User: The target is a putative addiction module antidote protein from Gammaproteobacteria: MARNVRATHNEHLRDPEIAAEYLSEALQDGEAAVILMALRNIAEAQEDGISGLAQRSELGRESMYKMLSAAGNPKLSSFTKVIRGLGLKLKVESDFEHRPAI

The starting binder is a nanobody: EVQLVESGGGLVQPGGSLRLSCAASGFTFSNAYMYWVRQAPGKGLEWVATIFRRSGKAYYVDSVKGRFTISRDNAKKSLYLQMNSLRAEDTAVYYCARFEIYGDPDYPDGGGLDYRGQGTLVTVSS

Here is the predicted structure of the unmutated complex.
């Protein structure tokens, strides 16, 4: 019998270091749906909810809910606003194993 | 069918050590975010440790830092918790839990975020 641990998981996703690692792993997968689901889980864990995150991110509440839906396809500007609203920053690192051929 | 089977619990004196194991089946283990939770007698569920699937970075509740080590073996589909310097307050039933990154966010019961086994009882007593 499955038992739900969602509340415990949400408390721990409020830790910015854990949220950053969680989202960073989703970004490494590269699939848009995975990235948006990870972002939604972090957003739902926020103490002020998705609506409060939308306000901190300078996005409309409807735009935030749509972006984080299963079929969302956000503009890059919207995505970066959400990252900043979460108190996170993006960094790109060299992927030595996938350097292009000369 | 998803299964998570905990083992390795037992009776141990304060200061002792135990190693818990969790055998997983029925899902792609390497895609899962894995963690240990525990429930002391008459208490609520407490998060203990998390290990990330790519980086292998581990995070712990403050009360176990420096004493417990979480690890995983993706080839064996297994999750582990090495518990050292055990204290009476560590007495609990320990469960492993999973969260699938590919879980459906519209699933109202939390998708792949669950614990399923009977757990494994750890008793720390003089």
């Amino acid at each position: 019998m499955a038992r739900n641990v969602r509340a415990t998981h949400n408390e721990h996703l409020r830790d910015p270091e854990i949220a950053a690692e969680y989202l960073s792993e989703a970004l490494q997968d590269g699939e848009a749906a995975v990235i948006l689901m990870a972002l939604r889980n972090i957003a739902e864990a926020q103490e002020d909810g998705i609506s409060g995150l939308a306000q901190r991110s300078e996005l409309g509440r409807e735009s935030m809910y749509k972006m984080l839906s299963a079929a969302g396809n956000p503009k890059l500007s919207s995505f970066t606003k959400v990252i900043r609203g979460l108190g996170l920053k993006l960094k790109v690192e060299s992927d030595f194993e996938h350097r292009p051929a000369i | 069918e998803v299964q998570l089977v905990e083992s390795g619990g037992g009776l141990v004196q304060p200061g002792g050590s135990l190693r818990l194991s969790c055998a997983a089946s029925g899902f792609t283990f390497s895609n899962a975010y894995m963690y240990w939770v525990r429930q002391a007698p008459g208490k609520g569920l407490e998060w203990v440790a998390t290990i990330f699937r790519r980086s292998g970075k581990a995070y712990y509740v403050d009360s176990v830092k420096g004493r417990f080590t979480i690890s995983r073996d993706n080839a064996k589909k297994s999750l582990y918790l090495q518990m050292n310097s055990l204290r009476a307050e560590d007495t609990a039933v320990y469960y492993c839990a999973r969260f699938e990154i590919y879980g459906d966010p519209d699933y109202p019961d939390g998708g792949g975020l669950d614990y399923r086994g009977q757990g494994t009882l750890v008793t720390v007593s003089s």

Where do they meet?

Expert: The structures and binding effects here are all model predictions, not experimental findings. Numbering runs sequentially along each chain, without an antibody scheme.

The site is mostly helical. Binder CDR2 faces the acidic target residues E21, E25 and D29, with binder F52 against target Y22. CDR3 reaches target H9, V34 and M37, and the N-terminal strand around R3 and V5.

User: Would R53G, G112Y and L113I likely compromise the binder's hold?

Expert: Yes, the predicted hold weakens. Binder R53 starts with a salt bridge to target D29, and L113 lies against target V5 and H9. The variant cannot be placed reliably, so its contacts offer no explanation. The starting design remains the reference, the best so far, on which each step builds.

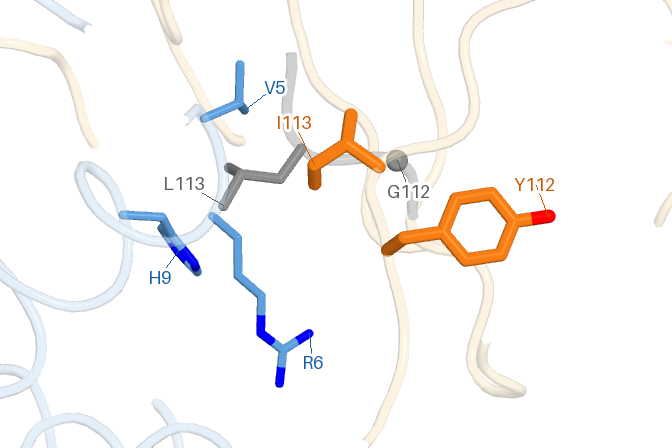
L113I and G112Y near target V5, R6 and H9, with old side chains gray, new ones orange and target residues blue. Each close-up shows one of several predicted models, with close polar atoms joined by dashes; the text follows the consensus of the predictions, so the two can differ.

User: Judge the T50H, R54Y, A97V variant: does binding drop?

Expert: No, predicted binding holds about steady. Binder Y54 replaces the salt bridge to target D29 with a hydrogen bond, H50 bonds to target H12, and V97 meets target V5. These changes may offset one another, and none is kept.

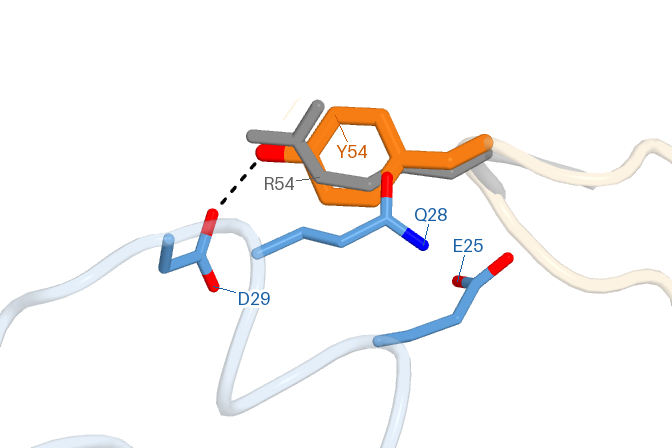
R54Y beside target E25, Q28 and D29.

User: How does binding shift, if at all, with Y33V, I101V and D106N?

Expert: It is not expected to shift appreciably. Binder position 33 loses target Y22, position 101 moves from target V34 to A26, and 106 still has no stable partner. New polar contacts from binder R53 and Y102 may compensate. The reference stays.

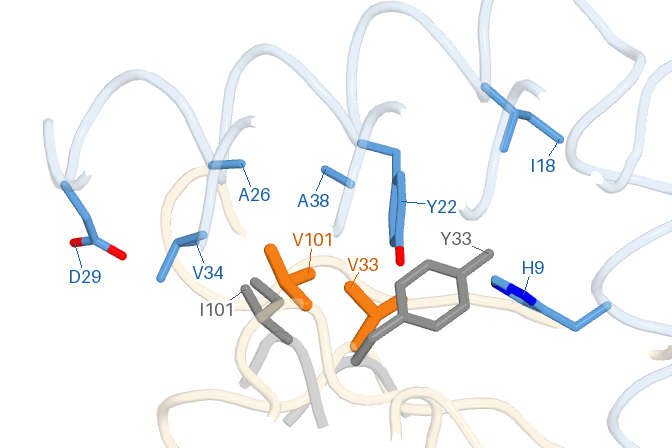
I101V and Y33V with target Y22, A26 and V34.

User: What is the net effect of F99D and L113I?

Expert: A net gain in predicted binding, making this the new reference. Binder F99 rests against target H9, Y22 and N41, whereas D99 hydrogen-bonds to that tyrosine. Binder I113 only grazes target V5, and the pose moves. A small polar group may suit these polar neighbors better than a phenyl ring, though the step isolates neither mutation.

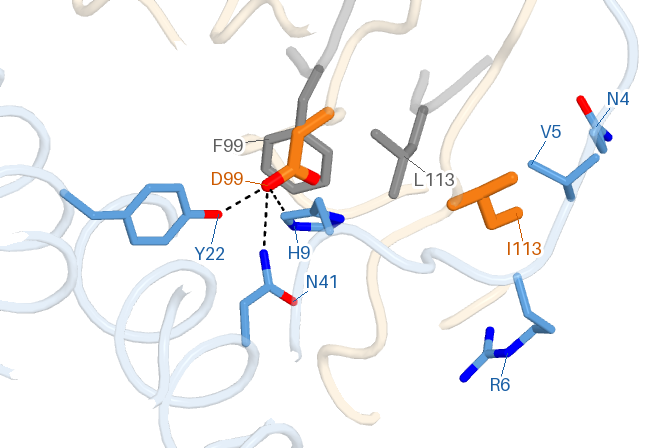
F99D and L113I among target V5, H9, Y22 and N41.

User: Would Y33R, T50E and F52E likely loosen the hold?

Expert: Yes, the modelled loss is large, and no dependable pose emerges. The binder gives up two rings that contact target Y22, and E52 would bring negative charge toward target E21 and E25, plausibly repelling them. The mutations are dropped.

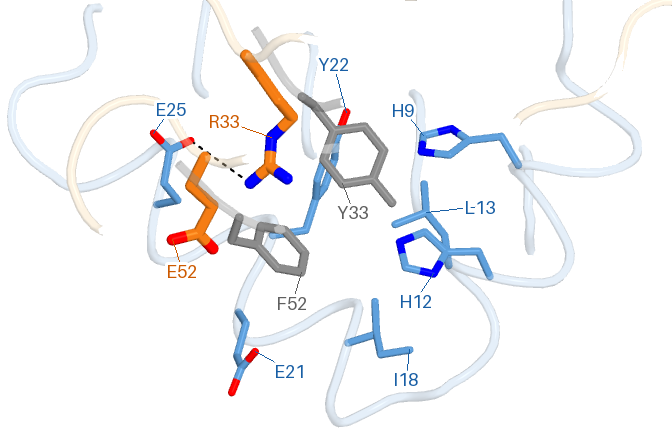
F52E and Y33R near target H12, E21, Y22 and E25.

User: Judge K57Y with D109V: does binding fall?

Expert: No, computed binding is about level. Binder Y57 lies against target I18 and E21 without lysine's salt bridge, and V109 loses a backbone hydrogen bond to target R40. The pose adjusts, and new packing may cover those losses. The reference is unchanged.

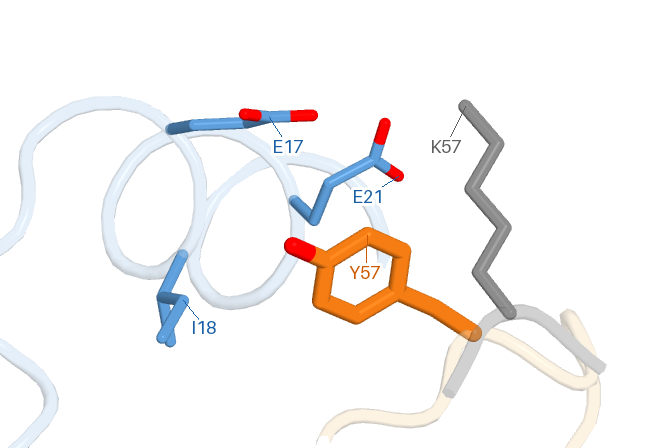
K57Y beside target E17, I18 and E21.

User: Can you tell me how binding shifts with T50H, D99V and P108S?

Expert: It shifts downward in the prediction, so the reference stands. Binder V99 cannot make aspartate's hydrogen bond to target Y22 and only brushes target V5. Binder positions 50 and 108 lose faint contacts as the pose moves. The missing bond is one plausible cause.

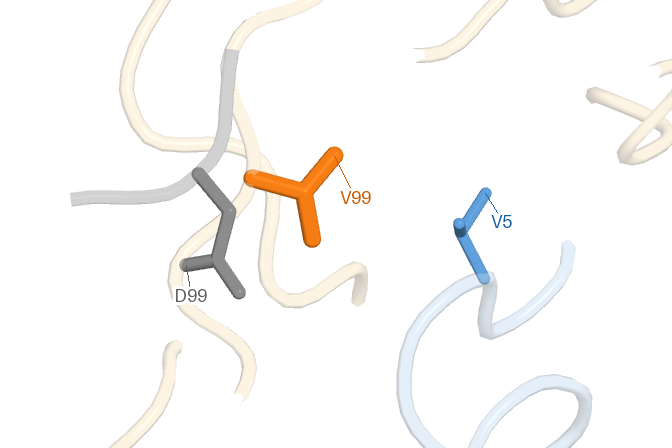
D99V near target V5, with the old binder laid onto the new pose.

User: What is the net effect of giving the reference R54S, D99L and G103F?

Expert: A predicted net loss, so they are set aside. Binder L99 touches target H9 but lacks the bond to Y22. Binder S54 bonds to target Q28 but gives up the D29 salt bridge, while binder F103 only skims target R40 and N41. Either lost polar contact could matter.

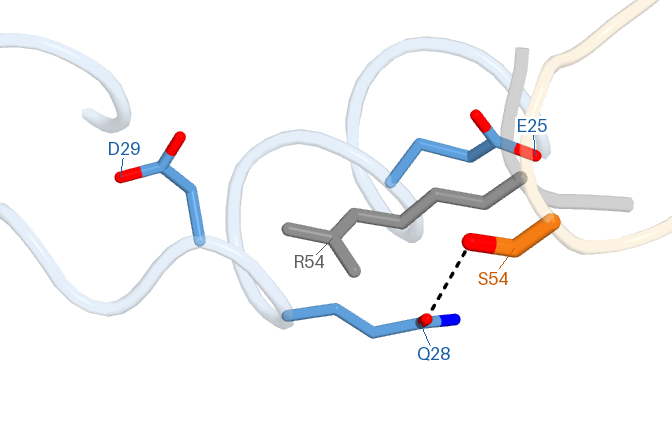
R54S beside target E25, Q28 and D29.

User: Would F52Y and G110D likely compromise the hold?

Expert: Yes, it is expected to weaken, and neither is kept. Binder Y52 retains target E21, Y22 and E25, and D110 gains a backbone hydrogen bond to target R6. However, the pose shifts, costing binder R54 its packing and S55 its bond to target E21. The loss may come from that rearrangement.

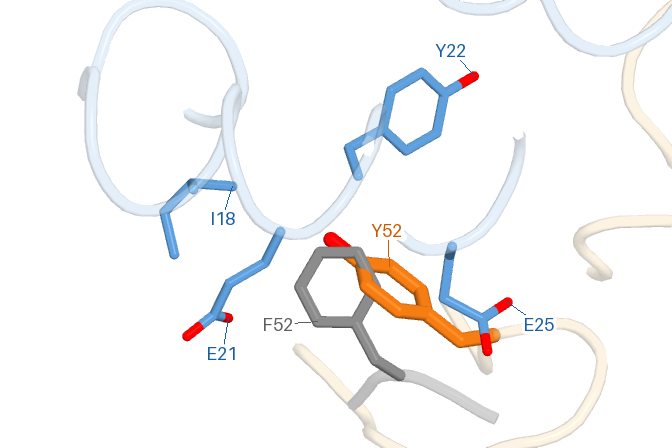
F52Y against target I18, E21, Y22 and E25.

User: Judge the F52L, R53S, G112S variant: does binding drop?

Expert: Yes, predicted binding drops, leaving the reference in place. Binder L52 keeps the ring's partners, S53 loses the salt bridge to target D29 and backbone bond to target E25, and position 112 stays marginal. Binder S55 and Y59 also lose contacts with target E21, suggesting that CDR2 sits less snugly.

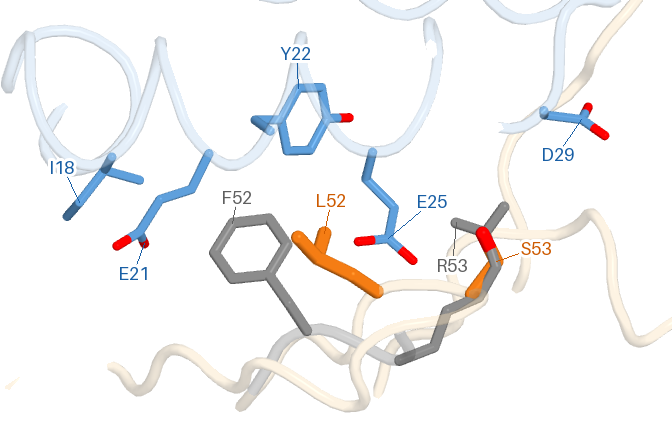
F52L and R53S with target E21, Y22, E25 and D29.

User: Which way, if any, does binding move with Y33F, E100S and Y115D?

Expert: Modelled binding hardly moves, and the reference stays. Binder F33 keeps target Y22 but loses the hydrogen bond to target H12, so the hydroxyl seems dispensable here. Binder positions 100 and 115 make little contact before or after.

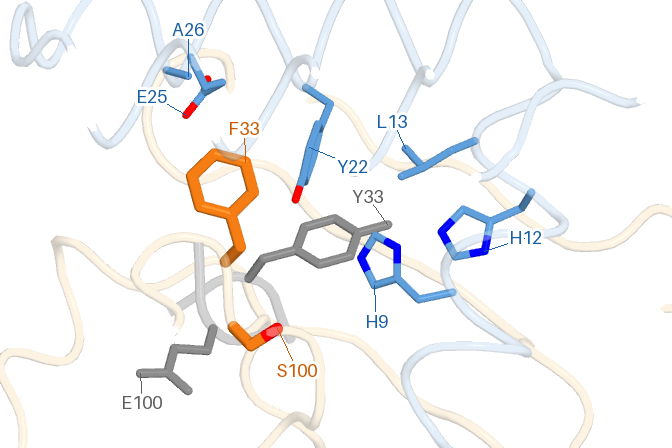
Y33F and E100S near target H9, H12 and Y22.

User: What is the net effect of F52D and D109P?

Expert: A large net loss in predicted binding, so both are discarded. Binder D52 gives up packing against target E21 and Y22 and puts a negative charge beside target E25. Binder S55 loses its bonds to that glutamate, and P109 loses the backbone bond to target R40. Repulsion and lost packing are likely contributors.

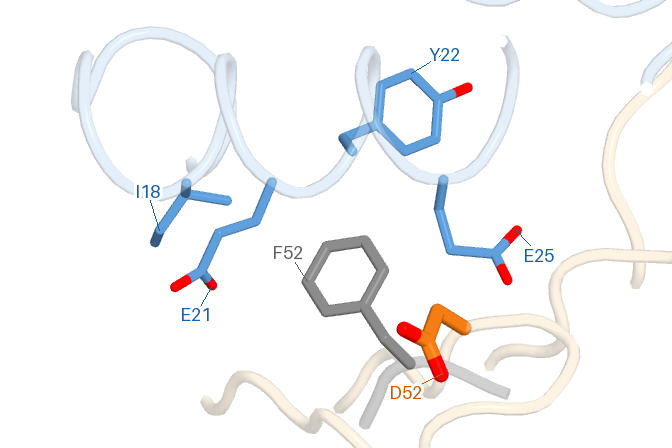
F52D beside target E21, Y22 and E25.

User: Would R53N, S55P and G103N likely weaken the hold?

Expert: Yes, severely in the prediction, and no reliable pose remains. In the reference, which is retained, binder S55 bonds to target E21 and E25, R53 pairs with target D29, and G103 grazes target M37. Proline has neither a hydroxyl nor a backbone NH, so it could disrupt the CDR2 bonding network.

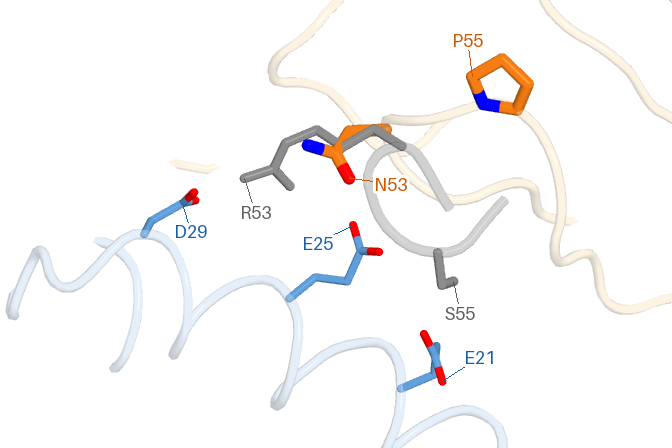
R53N and S55P near target E21, E25 and D29, with the variant laid onto the earlier design's pose.

User: Judge R54Y, I101Y and D114P: does binding decline?

Expert: No, it is computed to stay about the same. Binder Y54 hydrogen-bonds to target D29 in place of the salt bridge, Y101 extends from target V34 to Y22 and M37, and P114 meets target H9. Binder S55 loses its bonds to target E25, perhaps cancelling the added packing. The reference holds.

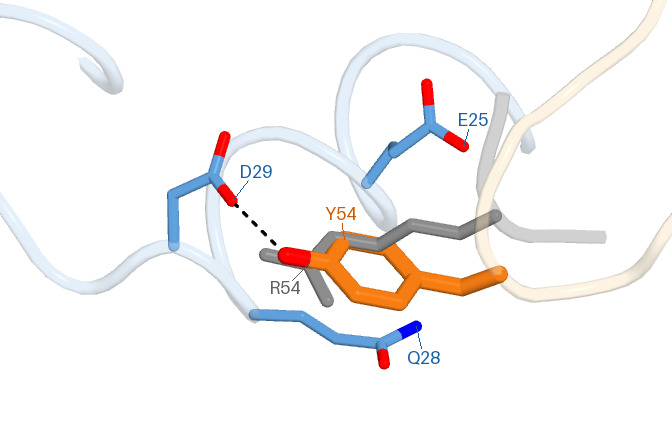
R54Y with target E25, Q28 and D29.

User: How does binding shift, if at all, with R53G, I101V and D109Y?

Expert: It shifts upward in the prediction, and this becomes the reference. Binder V101 trades target V34 for Y22, M37 and A38, a largely nonpolar patch suited to valine. That may outweigh G53 losing the salt bridge to target D29 and Y109 losing the bond to target R40. Both R53G and I101V appear in earlier steps without a gain, so context seems to matter.

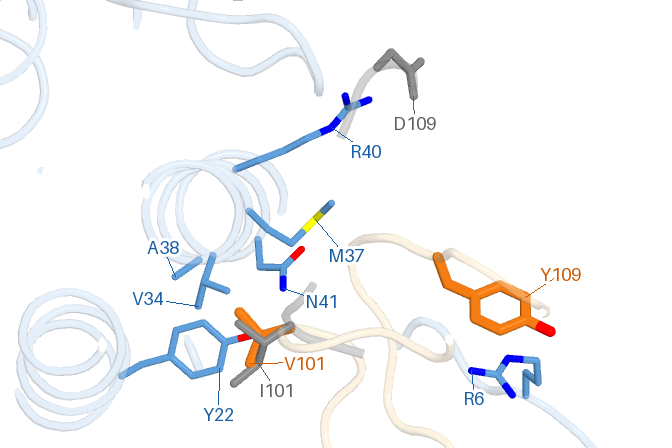
I101V and D109Y among target R6, Y22, M37, A38 and R40.

User: What is the net effect of adding N31K, Y33V and Y102L?

Expert: A predicted net gain, and all are carried forward. Binder position 102 leaves target D29 and V34 for Y22, E25 and A26. Binder V33 keeps target E25 but releases Y22 and A26, while binder K31 makes only glancing contact. The smaller valine may make room for leucine, although their effects are not separated.

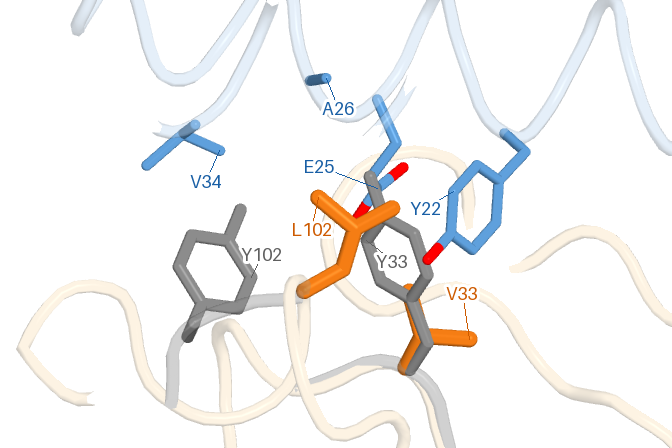
Y102L and Y33V near target Y22, E25, A26 and V34, with the old binder laid onto the new pose.

User: Which design is best overall?

Expert: The one carrying N31K, Y33V, R53G, F99D, I101V, Y102L, D109Y and L113I. It is predicted to bind far better than the start, with a confidently modelled interface: EVQLVESGGGLVQPGGSLRLSCAASGFTFSKAVMYWVRQAPGKGLEWVATIFGRSGKAYYVDSVKGRFTISRDNAKKSLYLQMNSLRAEDTAVYYCARDEVLGDPDYPYGGGIDYRGQGTLVTVSS

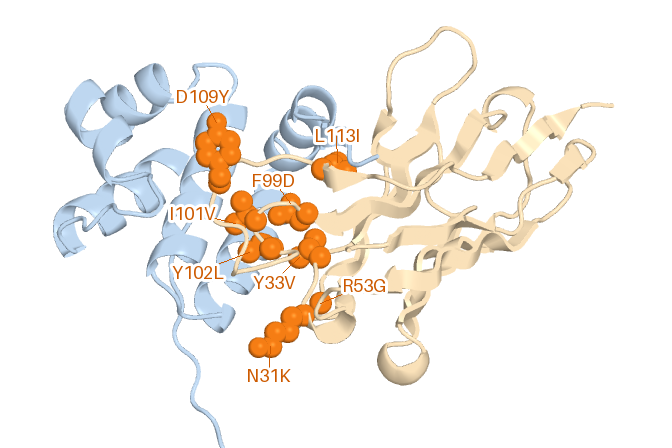
The whole final complex, target pale blue and binder pale orange, with side chains that differ from the start as orange spheres.

User: What does this target want from a binder?

Expert: Along the target's acidic helix, the predictions favor phenylalanine at binder 52, surrounded by hydrogen-bond donors such as R54, S55 and K57. Tyrosine appears tolerated at 54 and 57, and 53 need not be charged.

In CDR3, they favor aspartate at 99, bonding to target H9 and Y22, and aliphatic side chains at 101 and 102 against target M37, Y22 and A26, alongside a small residue at binder 33. Binder I113 and Y115 pair backbone to backbone with target V5 and R3, while binder Y35, W47 and T50 surround target H12.

They disfavor variants with an acid at binder 52 or proline at 55 most strongly, and also those with leucine or tyrosine at 52, or a nonpolar residue at 99. Because the mutations come in groups, each single-position preference remains an inference.